The target was a bacterial metal-dependent hydrolase. Its site spanned helices and loops bearing aromatic, aliphatic and charged side chains, and the binder was a nanobody, numbered here sequentially along its chain.

Target sequence: MIDTNVSLFRWPFRRLIGDDPAELVARLRKKGVKQAWAASFEGLFCRDVAGVNARLAAACREHGRNFLVPFGCVNPKLPGWQEDLRRCHEIHHMPGIRLHPNYHGYTLADPAFAELVRMAAGRGMLVQIALSMEDPRTQFPLMQVPPVDPTPLADLLPQFPKLRLVLLNAGYWGGAVTPHIRNIREAGNAWFDIAMNERVGGLARLIDETSSARVVFGSHYPFFYFESALLKVRGAGIPHDQELAITEGNARALLNDHA

Starting nanobody: QVQLVETGGGLVQAGGSLRLSCAASGRTISNYAVAWFRQAPGTEREFVALIFDRGIAAYADSVKGRFVISRDNDKNMAYLQMNSLKSEDTAIYYCGAVEDVNLDKLFSVEGYDYWGQGTQVTVSS

Computed backbone of the complex, before any changes:
Amino acid sequence: MIDTNVSLFRWPFRRLIGDDPAELVARLRKKGVKQAWAASFEGLFCRDVAGVNARLAAACREHGRNFLVPFGCVNPKLPGWQEDLRRCHEIHHMPGIRLHPNYHGYTLADPAFAELVRMAAGRGMLVQIALSMEDPRTQFPLMQVPPVDPTPLADLLPQFPKLRLVLLNAGYWGGAVTPHIRNIREAGNAWFDIAMNERVGGLARLIDETSSARVVFGSHYPFFYFESALLKVRGAGIPHDQELAITEGNARALLNDHA
Amino acid sequence: QVQLVETGGGLVQAGGSLRLSCAASGRTISNYAVAWFRQAPGTEREFVALIFDRGIAAYADSVKGRFVISRDNDKNMAYLQMNSLKSEDTAIYYCGAVEDVNLDKLFSVEGYDYWGQGTQVTVSS
Repeated sequence: MIDTNVSLFRWPFRRLIGDDPAELVARLRKKGVKQAWAASFEGLFCRDVAGVNARLAAACREHGRNFLVPFGCVNPKLPGWQEDLRRCHEIHHMPGIRLHPNYHGYTLADPAFAELVRMAAGRGMLVQIALSMEDPRTQFPLMQVPPVDPTPLADLLPQFPKLRLVLLNAGYWGGAVTPHIRNIREAGNAWFDIAMNERVGGLARLIDETSSARVVFGSHYPFFYFESALLKVRGAGIPHDQELAITEGNARALLNDHA
Repeated sequence: QVQLVETGGGLVQAGGSLRLSCAASGRTISNYAVAWFRQAPGTEREFVALIFDRGIAAYADSVKGRFVISRDNDKNMAYLQMNSLKSEDTAIYYCGAVEDVNLDKLFSVEGYDYWGQGTQVTVSS
């Protein structure tokens, strides 16, 4: 299976078990994961984005050769972000980037985001957007990081018909994304992971709103237990061909494995 | 160079409130993370709260729900609002600042490049 949503290194607000890259790789391999798409927690908070991406690329080579696929950090509100995107593509050979708009202080209506998406699409890169990292209402009530509002994507995506966009952690707002999921799916090439989708029947509803071809497996490990994500798929009562697509086939197609 | 000066300390009764200020000069701190640490007599300086350049805040478990860190980049200031004060909050409070954040050192003094001289907070019962 392919896990499209893992993070490396330290989360600064609390201790996470399995945040060491070697331990993360060992645990995911034991659970039958053959590939994981990894970003760095450092990218949310650190202004030295070039250093963040270099450390991410190095960790993926050292601890997860042919297993960890790096998704780089770009913050379009920082000077020199265009060079950071170039380095992700041309120096580190990353297939995509993972964006954290709420941690970087911009909305999806910001012209800087549109320009970043334009340049990433022009490079043929995947773009992941993490809509949240934690539940600000139950786990960390003093956190001042609201979830990303995905509403602007329905107007943006038609401008970039070849962009491949993956929304991560889309289920966080208890259906807040649900009214927008259908509009976003219709607007362009969007995929949705299953992380933070905690409601009974939530996976089946996501498939109904989109299609089984637009859903990808993502654990949000090490924030969440990997087994929790696996149980959502195994317990969903969906056809075996849809299970294979969600756990592996759709993510493989996104990377263009034939290239 | 950044220079930091803490103000707003003093004597307060248990259950009371104080607001500490950290005034920066020399350079704007708008791109800096700012933290408050405290040191009681005979102890090491311990982490209290931090605020990143974009306004994300984190707190030590002992002060969560009672203290609020904030910043005003236009005034080049950071603040610590301390509510429901307890005698164990008695300490010298220091503000620290860093531009190039190291996530492994956020909760230790080594994570910060600039320091103020401190302001005394004394909580009487």

All structures were predicted, and every binding outcome was computed from them rather than measured. Each round made substitutions in the best nanobody so far, termed the reference. Initially, CDR1 reached target R47, CDR2 lay against target F13, F45, R47, Y103 and V145, and CDR3 met target P12, E42, F45 and C46.

Round 1 tested A57M/F107Y. A57 grazed target F13 and M143, while F107 rested on target P12. Predicted binding was much stronger, and the variant became the reference. Y107 kept the ring contact and added a hydrogen bond to the P12 backbone, and M57 just reached target L142. The new bond plausibly helped, although neither substitution was tested alone.

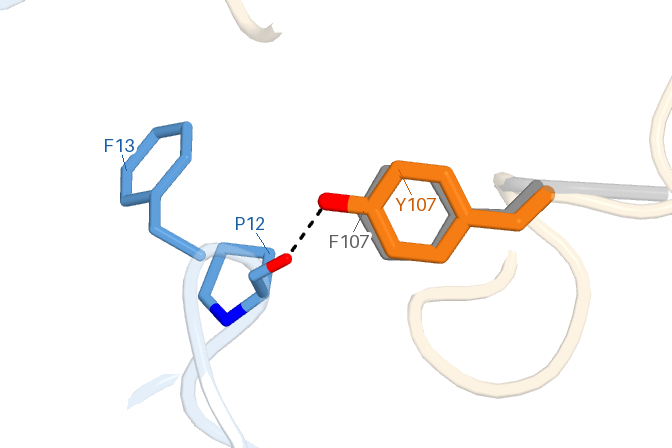
F107Y beside target P12 and F13, with the old side chain gray, the new one orange and target residues blue. These views use one predicted model apiece and draw its polar contacts as dashes; the discussion ignores those that don't recur across predictions.

Round 2 introduced I56F/E99W. I56 sat among target F13, F45, Y103 and V145, whereas E99 only brushed target R47. The variant ranked far lower and could not be placed reliably. A rigid ring may have crowded the space around position 56, but the bulky tryptophan could also have been responsible.

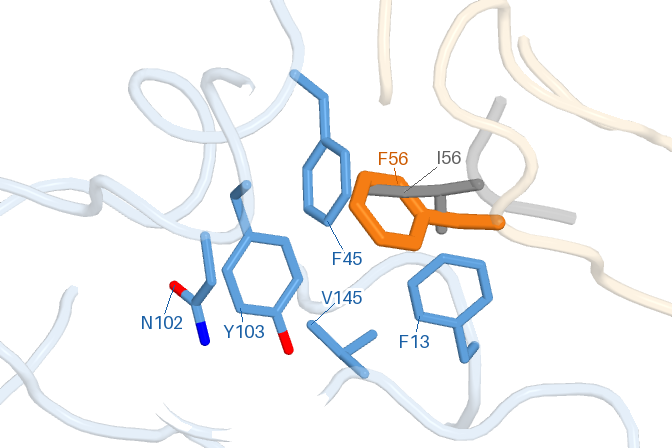
I56F among target F13, F45, Y103 and V145.

R54H/I56Y, in round 3, altered the same isoleucine and an arginine that lay against target H104 and hydrogen-bonded to its backbone. The modelled interaction got much weaker. No dependable pose emerged, which was again compatible with a ring fitting poorly at position 56.

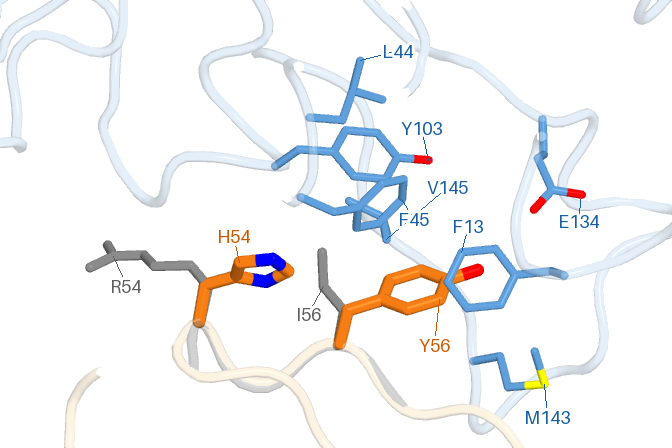
R54H/I56Y overlaid on the reference pose, near target F13, L44, F45 and Y103.

In round 4, N31D/Y59F replaced an asparagine hydrogen-bonded to target R47 and a tyrosine touching target M143. The pair was predicted to boost binding and was carried forward. D31 formed a salt bridge with R47, F59 contacted target F140, L142 and M143, and binder V101 met target F45. Both charge pairing and a less polar ring on a hydrophobic patch may have contributed.

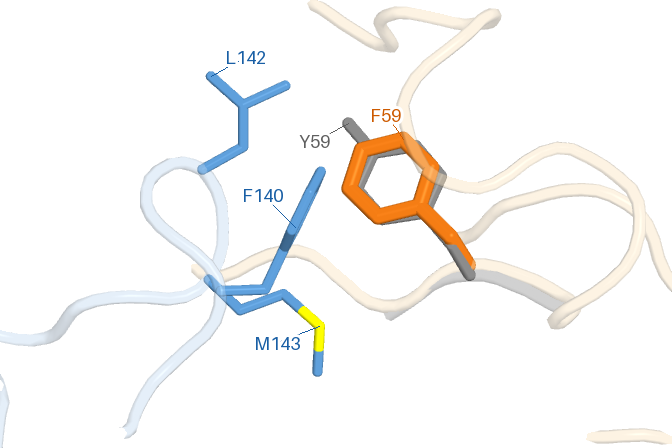
Y59F beside target F140, L142 and M143.

Round 5 removed two acids with D53S/D100T. D53 formed a salt bridge with target R47. D100 hydrogen-bonded to the backbone of target R47 and D48, close to the like charge of D48. Predicted binding was far weaker, with no trustworthy pose. The small, neutral replacements probably offered too little in exchange for those polar contacts.

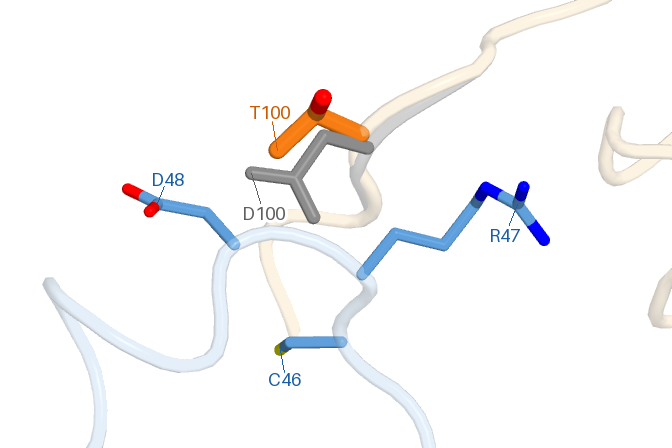
D100T overlaid on the reference pose, near target C46, R47 and D48.

Round 6 combined D53W/R54Q/D104Y. Binder D53 and D104 formed salt bridges with target R47 and R10, respectively, and R54 bonded to the backbone of target H104. This design ranked higher and became the reference. W53 lay against target R47 and L78 and hydrogen-bonded to the target F45 backbone, Q54 bonded to the backbone of target L44 and Y103, and Y104 covered target F9 and R10. Binder L103 shifted from target P12 to R10, while binder F52 gained P12. Broad aromatic contact and backbone hydrogen bonds apparently outweighed the lost salt bridges.

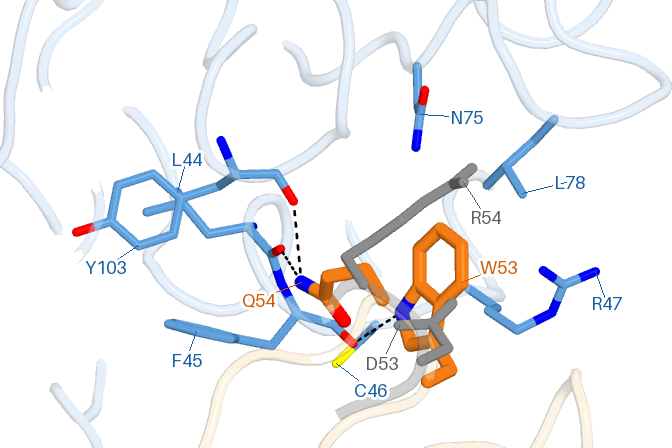
D53W/R54Q near target L44, F45, R47, L78 and Y103.

Y104D/Y107F restored two starting residues in round 7, replacing the tyrosines on target F9 and R10 and on target P12. The variant ranked much worse. D104 recovered the R10 salt bridge but made no contact with F9, and F107 barely reached P12 and lacked the hydrogen bond. This suggested that at least one tyrosine mattered.

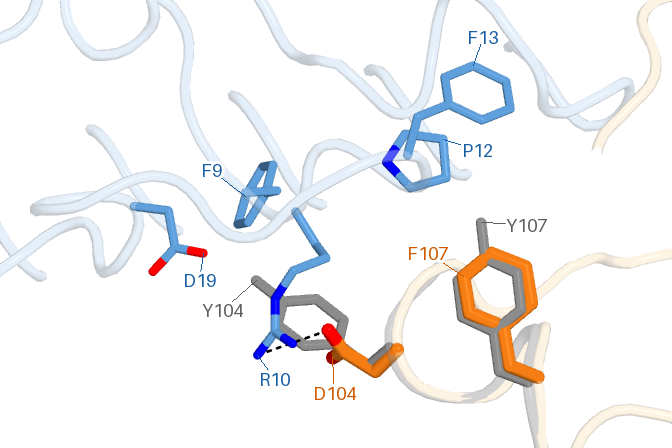
Y104D/Y107F near target F9, R10, P12 and F13.

Round 8 examined F52Y/L103G. F52 contacted target P12, F13 and F45, and L103 contacted target R10, E42 and F45. The modelled interaction weakened sharply, and the binder's placement became uncertain. Glycine removed a central nonpolar side chain and tyrosine added a hydroxyl in hydrophobic surroundings, either of which could have been costly.

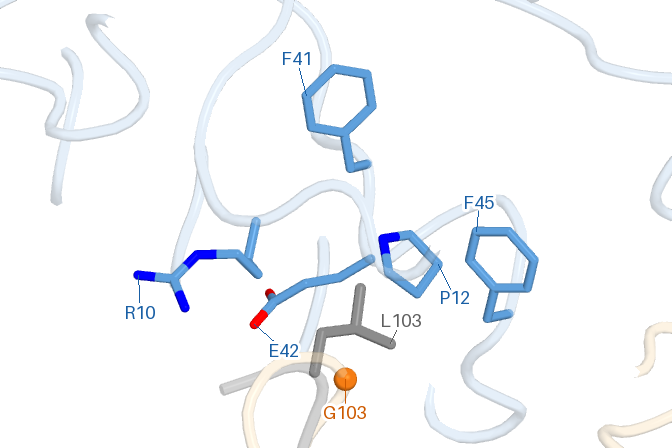
L103G overlaid on the reference pose, near target R10, E42 and F45.

Round 9 tested D100K/Y107F, changing the acid near target D48 and the tyrosine bonded to the target P12 backbone. The pair was predicted to diminish binding greatly. K100 only skimmed D48, so reversing the charge yielded no salt bridge. F107 kept the P12 contact without the hydrogen bond. Further away, binder F59 lost target F140 and L142 and binder V68 lost L142, suggesting a wider loosening.

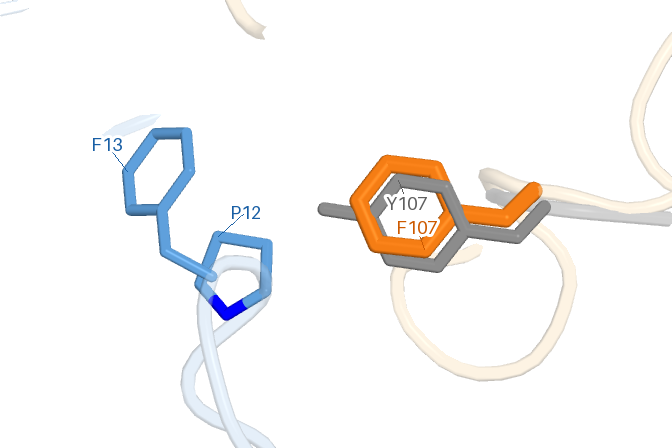
Y107F beside target P12 and F13.

In round 10, I56K/Y104F altered the isoleucine among target F13, F45, Y103 and V145 and the ring on target F9 and R10. The design ranked far lower and lacked a reliable pose. Placing a charge in a hydrophobic cluster seemed the likelier cause, although the missing hydroxyl was not tested separately.

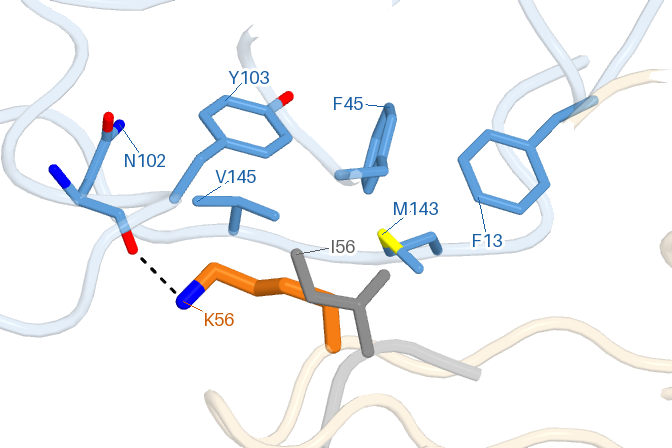
I56K among target F13, F45, Y103 and V145.

D31Q/L103E followed in round 11. D31 paired with target R47, and L103 lay against target R10, E42 and F45. Predicted binding was much weaker, and no pose could be trusted. Glutamine could not keep the salt bridge, and glutamate would have brought an acid close to E42 and the nonpolar F45.

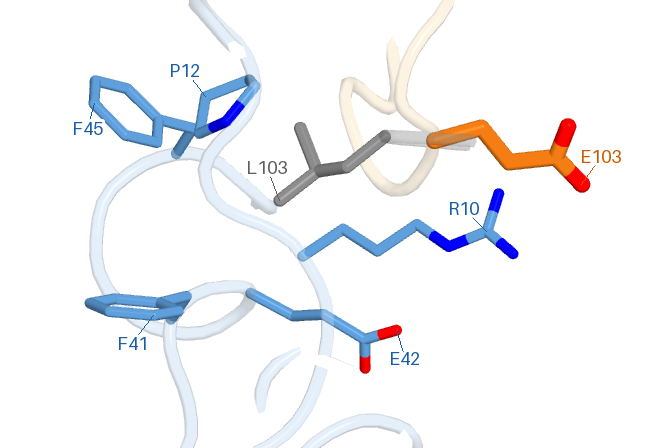
L103E overlaid among target R10, E42 and F45.

Round 12 made two nonpolar exchanges, F52I/I56M, at residues that both contacted target F13 and F45. The variant ranked far worse, with its position on the target unresolved. Hydrophobicity alone therefore seemed insufficient, and shape probably mattered at one or both positions.

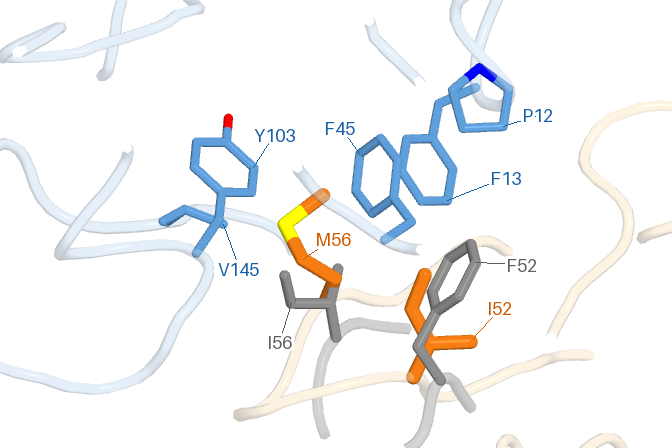
F52I/I56M near target P12, F13, F45, Y103 and V145.

Round 13 introduced D31S/A58L/Y107G at residues touching target R47, F13 and P12, respectively. The modelled interaction got weaker. S31 stayed against R47 without a salt bridge, G107 made no stable contact, and binder F52 lost F13. L58 reached both P12 and F13, perhaps compensating in part. The decline was smaller than in either round with Y107F, so the lost tyrosine was unlikely to explain those results fully.

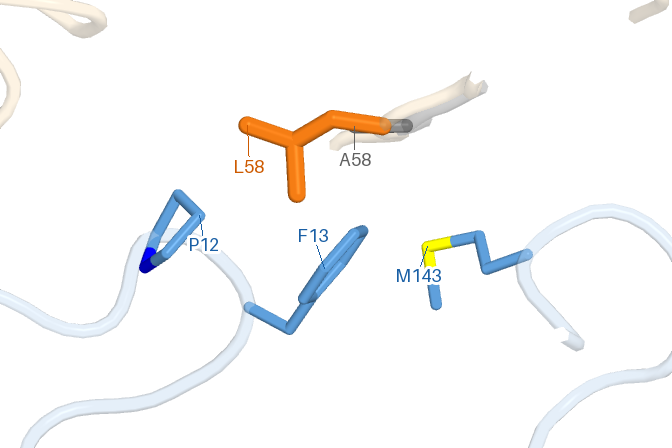
A58L beside target P12, F13 and M143.

V101S/Y104E, in round 14, replaced a valine lightly touching target F45 and C46 and the tyrosine on target F9 and R10. The design ranked much lower. S101 only grazed C46, and E104 formed a salt bridge with R10 but lost F9. As in round 7, an acid appeared to be a poor substitute for the ring.

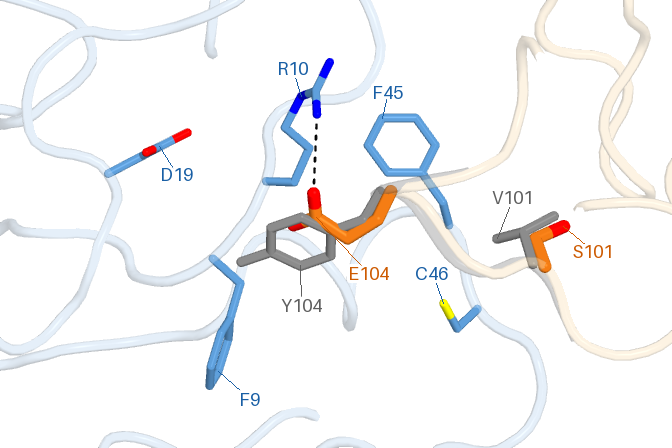
V101S/Y104E near target F9, R10, F45 and C46.

Round 15 tested D100P/Y104N, again changing the acid near target D48 and the ring on target F9 and R10. Predicted binding was far weaker. The pose shifted, with P100 against target C46 and N104 only brushing target R10, W11 and P12. Binder K105 gained a backbone hydrogen bond to P12, but binder D31 lost its salt bridge and binder I56 lost target F45. A stiffer loop or the missing ring may have displaced the nanobody.

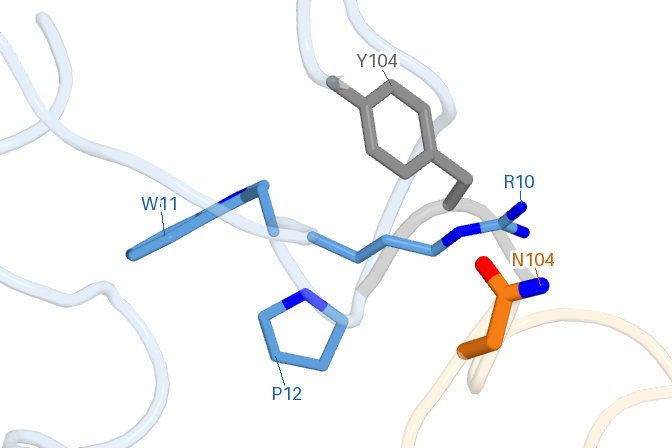
Y104N near target R10, W11 and P12, with the reference overlaid on the new pose.

Round 16 combined M57G/F59Y/L103I. M57 touched target L142, F59 touched target F140, L142 and M143, and L103 touched target R10, E42 and F45. The set was predicted to diminish binding sharply. Positions 57 and 59 both lost L142, as did binder V68, while I103 traded R10 for target P12. Reduced coverage of the L142 patch was a plausible cause.

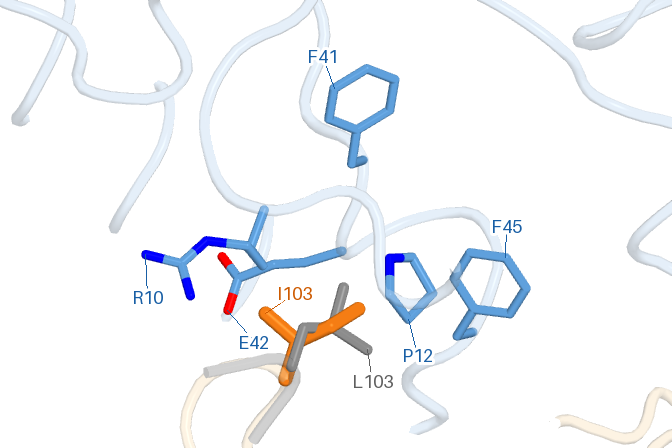
L103I among target R10, P12, E42 and F45.

The round 6 design was the best overall. It carried N31D/D53W/R54Q/A57M/Y59F/D104Y/F107Y, had a confidently modelled interface and ranked far higher than the starting nanobody.

Final nanobody: QVQLVETGGGLVQAGGSLRLSCAASGRTISDYAVAWFRQAPGTEREFVALIFWQGIMAFADSVKGRFVISRDNDKNMAYLQMNSLKSEDTAIYYCGAVEDVNLYKLYSVEGYDYWGQGTQVTVSS

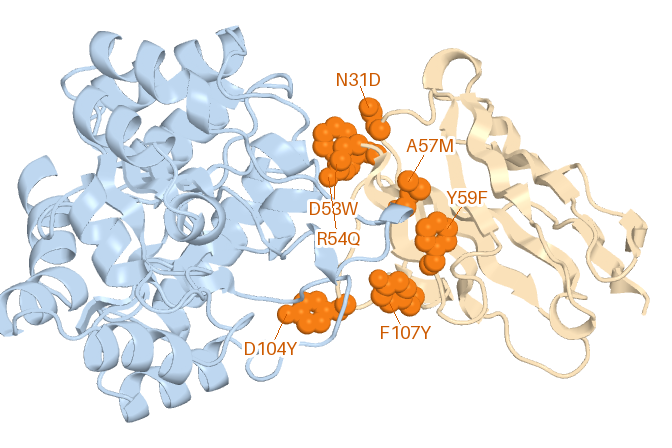
The final complex, with the target pale blue, the binder pale orange and side chains that differ from the start as orange spheres.

Because substitutions were always grouped, individual preferences remained inferences. The predictions favored a closely fitted nonpolar core of binder F52, I56 and L103 around target F13 and F45, with M57 and F59 covering the patch at target F140, L142 and M143. They favored an acid at binder position 31 and tryptophan at 53 beside target R47, and glutamine at 54 for backbone hydrogen bonds. In CDR3, they favored tyrosine at 104 over target F9 and R10 and at 107 against target P12. They disfavored designs that added charge to the core or changed its shape, exchanged the ring at 104 for an acid or amide, or replaced binder D100, despite its proximity to target D48.